Side-chain chemistry at a nanobody interface with a PemK/MazF family toxin

A proline-rich loop beside an arginine-bearing helix poses a mixed chemical problem. Proline offers a rigid, nonpolar ring but no backbone hydrogen-bond donor, whereas arginine is flexible, charged and costly to remove from water. Such a site lay on the target of this study, a bacterial PemK/MazF family toxin from a type II toxin-antitoxin system.

Target sequence: MTSRSPSPPAPAPSCLPTSRRKPGPAPWVSTKARPGEVWFADLGLAAKNRPVLVLAVPNENDARSLVVVAPLTSQIRNLRGEVALGPLPWLPKLSAVNVQGLASFDPSYLARKMGQLDSRRLAAVKDALRDLLDL

Starting nanobody sequence: QVQLQESGGGLVQAGGSLRLSCAASAANFRYFDFGWYRQAPGKERAAAAAALASGTTGAADSVKGRFTISRDNAKNTVYLQMNSLKPEDTAVYYCAAFDVRTGSADYWGQGTQVTVSS

Here is the predicted structure of the unmutated complex.
């Protein structure tokens, strides 16, 4: 039930009884995010909310259901692992992707899609990841 | 290697219009993404609009429907048409260019002042 959270709101009891509808497995709900999209992530307690670039999403049959992301930073220092994004109509501050901040978490933390990188920007991020990871 | 020069700013009454121009000295203008940014007193610089080399354009939510960005690759110029101007649009407007192929640096103009009076 990791796609769980699921939980849509329970139906009103009035429709009961066993009103357990098929629970079936809710079909594992694939994340709506796709690689190359930038989402505002609501990470809750331990981390500041911030935009993240989605780099990988789980396949529908994966037992582990995490997205892999890299955060954006508006404090661009042109350091190794920063990929400046330049102007984008949906990005309110100039930002860079910080590939050193590579992380994974539950897709439910992706709160709002902000936009999508074009293939050239995404390729630049992937090149920076290859460099960072010695691939 | 890219120089940007904005023009077209000035004083305008609320409800009026201005058109900003950004002339770029760039050998490969068509491979650049461009944006207009603005900075009001005491505020951070924020995006107003962008025109990507792919042809995609857009404007920030706060100005959507009022500001339109366009680019003319033959003239190496980017424009920002600003309609229905409001006092809160008062800011210095900057043109920025980004070479997506290299990914390493943004180029900026010196800015042009837009003042919208009540």
């Amino acid at each position: 039930m990791t796609s769980r959270s699921p939980s849509p709101p329970a139906p009103a009891p009035s429709c009961l009884p066993t009103s357990r509808r098929k629970p079936g497995p809710a079909p594992w709900v694939s994340t709506k995010a796709r690689p190359g999209e930038v989402w505002f992530a609501d990470l809750g307690l331990a981390a500041k909310n911030r935009p993240v670039l989605v780099l990988a999403v789980p396949n529908e049959n994966d037992a582990r259901s995490l997205v892999v992301v890299a955060p954006l930073t508006s404090q661009i220092r042109n350091l190794r692992g920063e990929v400046a994004l330049g102007p984008l109509p949906w990005l309110p501050k100039l930002s860079a992707v910080n590939v050193q901040g590579l992380a994974s978490f539950d897709p439910s933390y992706l709160a709002r899609k902000m936009g999508q990188l074009d293939s050239r920007r995404l390729a630049a991020v992937k090149d920076a990841l290859r460099d960072l990871l010695d691939l | 290697q890219v120089q940007l020069q904005e023009s077209g700013g000035g004083l305008v009454q609320a409800g009026g219009s201005l058109r900003l121009s950004c002339a770029a000295s760039a050998a490969n203008f068509r491979y650049f993404d461009f944006g207009w940014y603005r900075q009001a007193p005491g505020k951070e610089r924020a995006a107003a609009a962008a025109a990507l080399a792919s042809g995609t354009t857009g404007a920030a939510d706060s100005v959507k429907g009022r500001f339109t960005i366009s680019r003319d690759n033959a003239k190496n110029t980017v424009y920002l048409q600003m309609n229905s101007l409001k006092p809160e649009d008062t800011a210095v407007y900057y043109c920025a260019a980004f070479d997506v192929r290299t990914g390493s640096a943004d180029y900026w103009g010196q800015g042009t002042q837009v003042t919208v009076s009540s």

Both chains were numbered sequentially, rather than by an antibody convention. All structures and outcomes here were computed predictions, and none was measured in a laboratory.

In the starting model, binder Phe98 in CDR3 lay along target residues Ala84 to Pro87, and binder Ala50 in CDR2 rested against target Pro87, Leu88 and Pro89. Binder Asp33 in CDR1 touched target Pro87 and formed a salt bridge with target Arg121. From the nanobody framework, Tyr37 met target Pro87 and Leu94, Trp108 met the same leucine, Glu44 paired with target Lys93, and Ala47 shared a backbone hydrogen bond with target Pro92. A script chose the swaps, applying each trial to the best design so far.

1. L52R+F98L was strongly disfavored by the calculation relative to the starting design. Binder Leu52 had only grazed the target loop and helix, while binder Phe98 had covered target Ala84 to Pro87. The variant could not be placed reliably. Losing the aromatic ring or bringing a positive charge near target Arg121 might have been responsible, but the two effects were not separable.

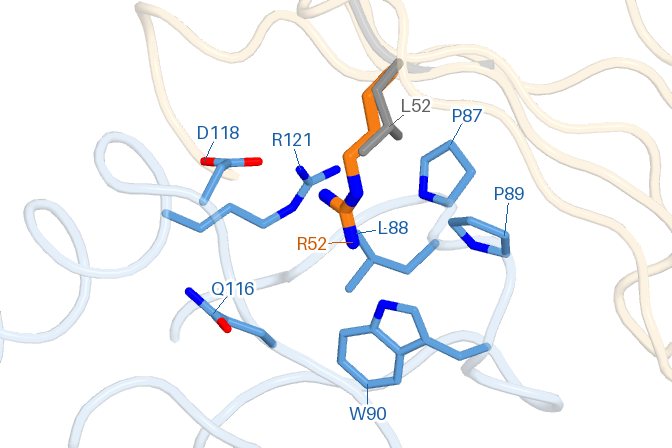
L52R laid onto the earlier pose near target Pro89, Asp118 and Arg121, with the old side chain gray, the new one orange and target residues blue. These views use one predicted model apiece and draw its polar contacts as dashes; the text counts only contacts that most of the models share.

2. The calculation heavily disfavored G58F. Binder Gly58 in CDR2 had made only glancing contact with target Pro89, and with phenylalanine there no dependable complex emerged. The ring may have lacked room, or the backbone may have needed glycine's flexibility.

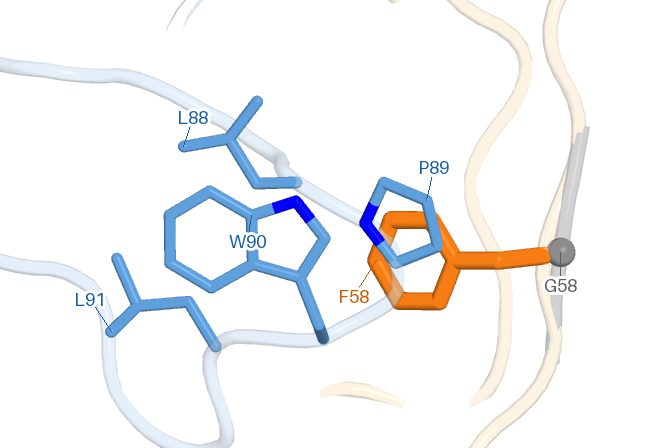
G58F superposed on the earlier pose, beside target Leu88 to Leu91.

3. F98Y was favored and gave the new best design so far. Binder Tyr98 kept the phenylalanine's contacts with target Leu85, Gly86 and Pro87, gave up target Ala84 and reached target Arg121. The added hydroxyl plausibly suited the polar boundary between loop and helix, while the ring still covered the loop.

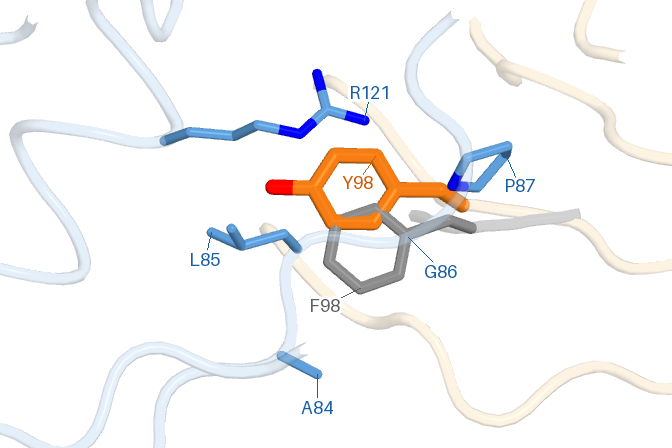
F98Y with target Ala84 to Pro87 and Arg121.

4. The calculation favored D106I, which was carried forward. Binder Asp106 in CDR3 had made no lasting contact, whereas isoleucine settled against target Ala84, Gly86 and Leu94. Binder Tyr98 now touched target Ala84 and hydrogen-bonded to its backbone, although binder Tyr37 lost target Pro87. A branched hydrocarbon probably matched this nonpolar patch better than a carboxylate, which prefers to stay hydrated.

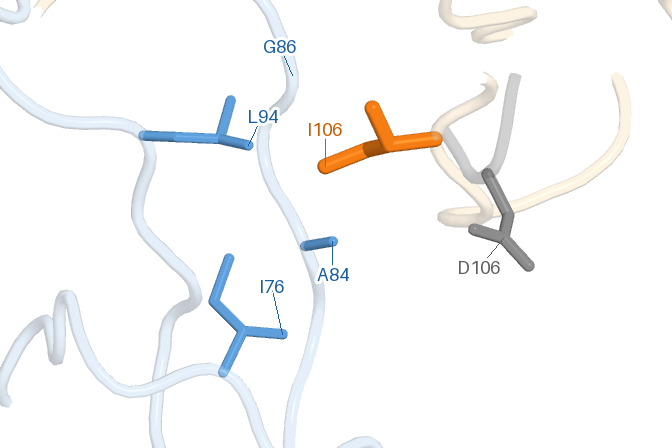
D106I with target Ile76, Ala84, Gly86 and Leu94.

5. G103L left the assessment essentially unchanged and was not kept. Binder Gly103 in CDR3 had no regular partner, while leucine reached target Arg120 and Arg121, and binder Asp33 gained contact with target Pro87. The added contacts did not explain the neutral result.

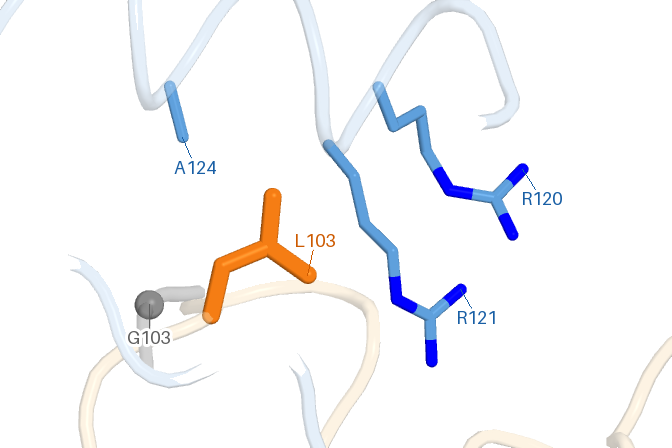
G103L beside target Arg120, Arg121 and Ala124.

6. A50L was disfavored, so alanine stayed. Binder Leu50 met the same target residues as before, Pro87, Leu88 and Pro89, but the nanobody shifted position. Binder Ile106 lost target Gly86 as binder Asp33 picked up target Pro87. The larger side chain seemed to displace the binder where a methyl group had already fitted.

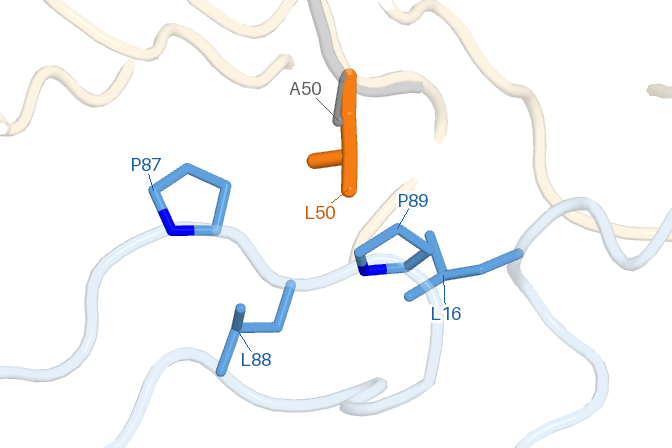
A50L near target Pro87 to Pro89, with the old binder laid onto the new pose.

7. S54D+R101Y was favored by the calculation, and both swaps entered the best design so far. Binder position 54 in CDR2 made no persistent contact as either serine or aspartate. In CDR3, Arg101 had only brushed target Arg120, whereas tyrosine packed against it. Binder Asp33 gained a second salt bridge, to that arginine, and binder Tyr37 recovered target Pro87. Replacing a like charge with an aromatic face could have helped, as could a more negative binder overall, but this trial isolated neither swap.

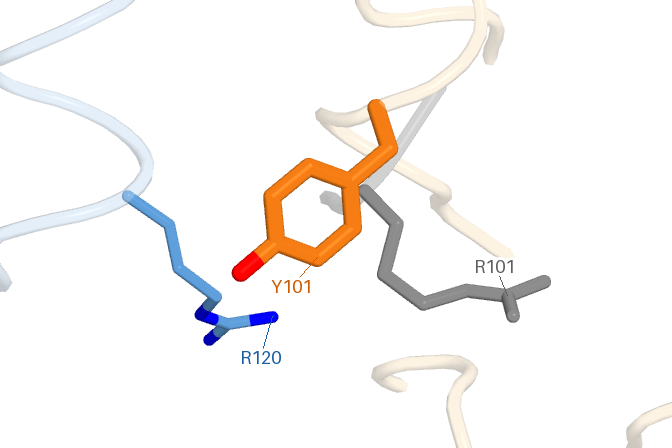
R101Y beside target Arg120.

8. D33N+Y98F was strongly disfavored. Binder Asn33 lost the aspartate's salt bridges to target Arg120 and Arg121 and merely skimmed target Pro87. Binder Phe98 retained the tyrosine's packing but not its hydrogen bond to target Ala84, and binder Ile106 lost target Gly86. Because both swaps nearly preserved shape, the result suggested that the polar interactions mattered, without showing which mattered more.

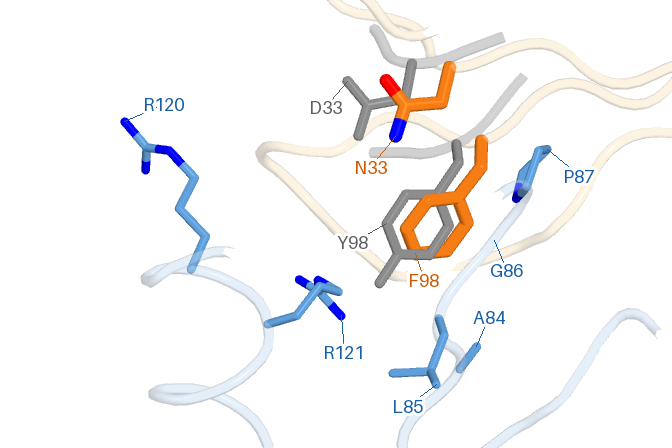
D33N+Y98F with target Ala84 to Pro87, Arg120 and Arg121.

9. The calculation disfavored D33Q+F34V by a wide margin. Binder Asp33 had bridged target Arg120 and Arg121, while binder Phe34 had scarcely reached target Pro87. No trustworthy arrangement was found for the variant. Loss of the negative charge was one possible cause, and altered packing within the nanobody around the smaller valine was another.

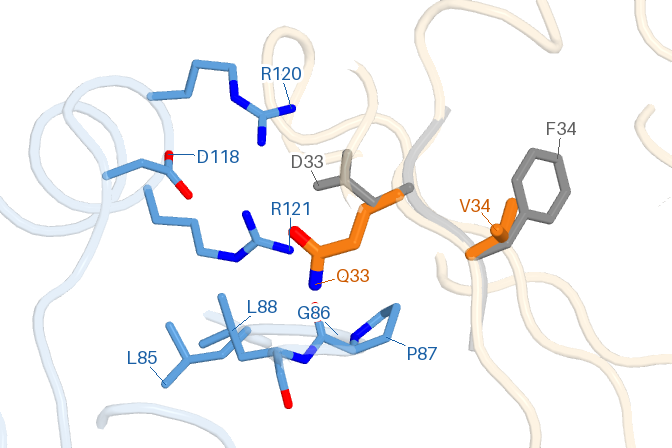
D33Q+F34V laid onto the earlier pose near target Pro87, Arg120 and Arg121.

10. G58L+Y98T was sharply disfavored. Binder Gly58 had lain at the fringe of target Pro89, and binder Tyr98 had spanned the loop and target Arg121. The variant's placement was too uncertain to assign new contacts. Threonine was probably too short to replace the ring, but enlarging position 58 had been costly on its own in trial 2, so either swap could have contributed.

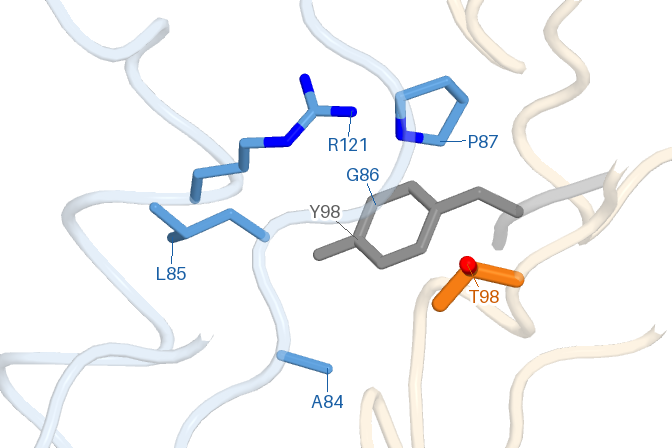
Y98T with target Ala84 to Pro87 and Arg121.

11. With Y101L, the design became strongly disfavored. Binder Leu101 hardly touched target Arg120, against which the tyrosine had rested. Binder Asp33 also lost its salt bridge to that arginine, and binder Tyr98 lost its packing against target Ala84. This single swap suggested that hydrophobicity was insufficient here, and that a flat ring might hold the arginine within reach of the aspartate.

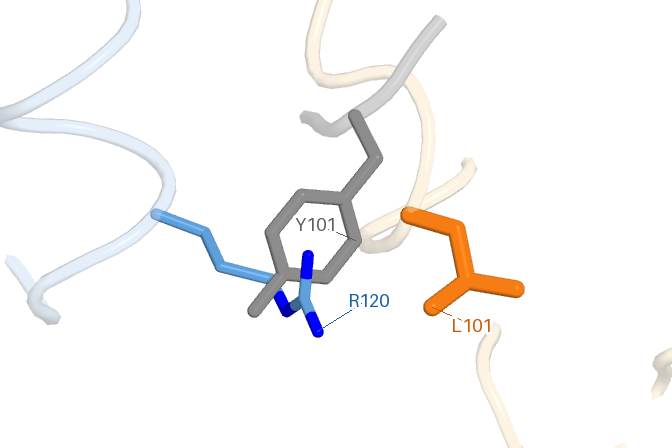
Y101L beside target Arg120, with the old binder superposed on the new pose.

12. Y98W was heavily disfavored by the calculation. Binder Trp98 still covered target Leu85 to Pro87 and Arg121, and binder Asp33 gained target Pro87. However, both the packing and the hydrogen bond that tyrosine had made with target Ala84 disappeared. The bulkier indole apparently could not reproduce the geometry of the phenol and its terminal hydroxyl.

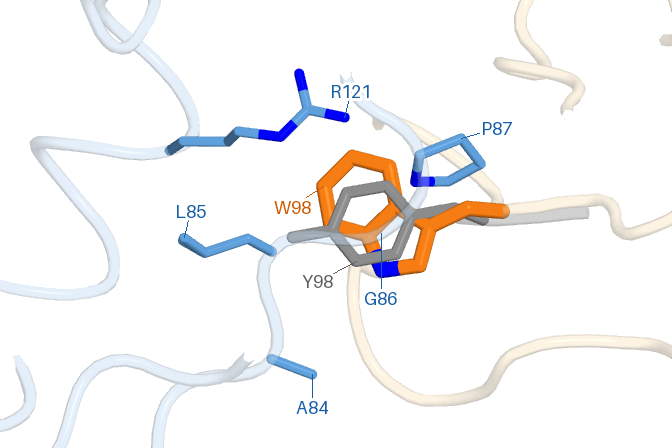
Y98W alongside target Ala84 to Pro87 and Arg121.

13. The calculation strongly disfavored Y31L+L52F. Binder Tyr31 in CDR1 had made only marginal contact with target Arg120, while binder Leu52 by now rested on target Pro89. The variant yielded no reliable complex, so contacts could not explain the decline or assign it to either swap.

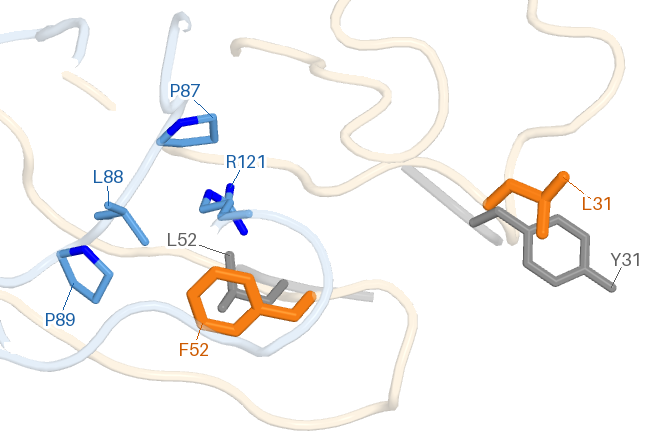
Y31L+L52F with target Pro87 to Pro89 and Arg121.

14. V100W was disfavored by a large margin. Tryptophan at this CDR3 position touched target Arg120 and Arg121, as valine had. Binder Leu52 gained target Leu88, but binder Tyr101 lost its contact with target Arg120. The large ring may have crowded its neighbor away from a more useful interaction.

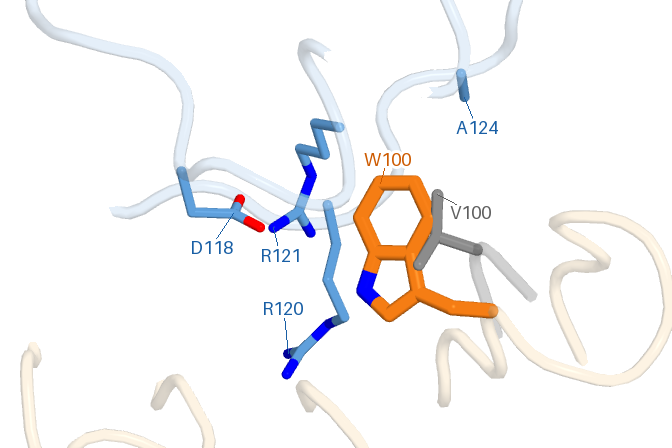
V100W with target Asp118, Arg120, Arg121 and Ala124.

15. Y101K was disfavored, and tyrosine was retained. Binder Tyr101 had lain against target Arg120, whereas lysine found no stable partner. Loss of the ring, perhaps with repulsion between like charges, was a reasonable explanation. Charge alone could not account for the preferences at this position, since neutral leucine had fared worse still.

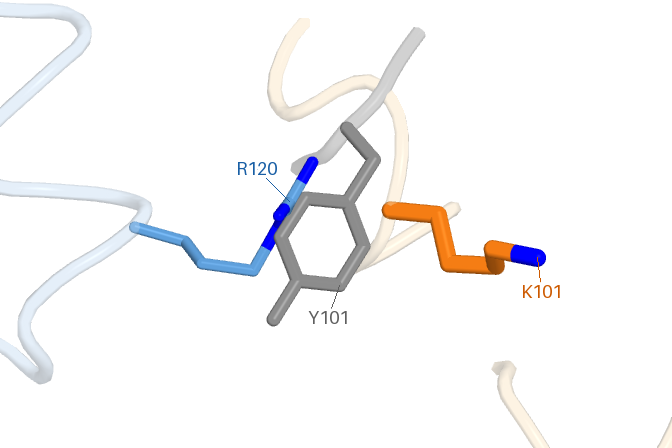
Y101K beside target Arg120, with the old binder laid onto the new pose.

The best design overall came from trial 7 and carried S54D+F98Y+R101Y+D106I. The calculation strongly favored it over the starting nanobody and predicted its interface with confidence.

Final nanobody sequence: QVQLQESGGGLVQAGGSLRLSCAASAANFRYFDFGWYRQAPGKERAAAAAALADGTTGAADSVKGRFTISRDNAKNTVYLQMNSLKPEDTAVYYCAAYDVYTGSAIYWGQGTQVTVSS

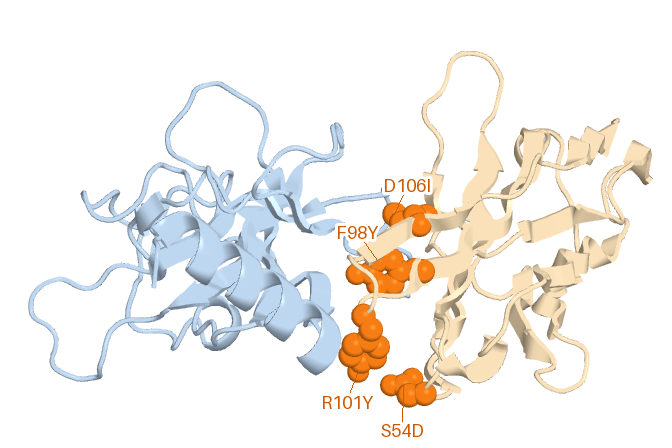
The whole final complex, with the target pale blue, the binder pale orange and the side chains that differ from the start as orange spheres.

At the target helix, the predictions favored a negative charge accompanied by an aromatic ring. Binder Asp33 paired with target Arg120 and Arg121, the compact binder Val100 rested against both, and binder Tyr101 lay against the first. Between helix and loop, they favored tyrosine at binder position 98, where it combined broad packing with a hydrogen bond to the backbone of target Ala84. Binder Asp54 was carried along without any separate evidence of benefit.

Along the target loop, the predictions favored nonpolar side chains of fitting size: isoleucine at binder position 106 against target Ala84, Gly86 and Leu94, and alanine at binder position 50 against target Pro87 to Pro89. Binder Tyr37, Ala47, Leu52, Ser104 and Trp108 completed the modelled interface, although none was varied alone.

The changes to avoid, by these predictions, were added bulk at binder positions 50, 58 and 100, tryptophan at 98, and leucine or lysine at 101. Neutralizing binder Asp33 or removing the ring at binder position 98 also appeared risky, although that evidence came only from paired swaps.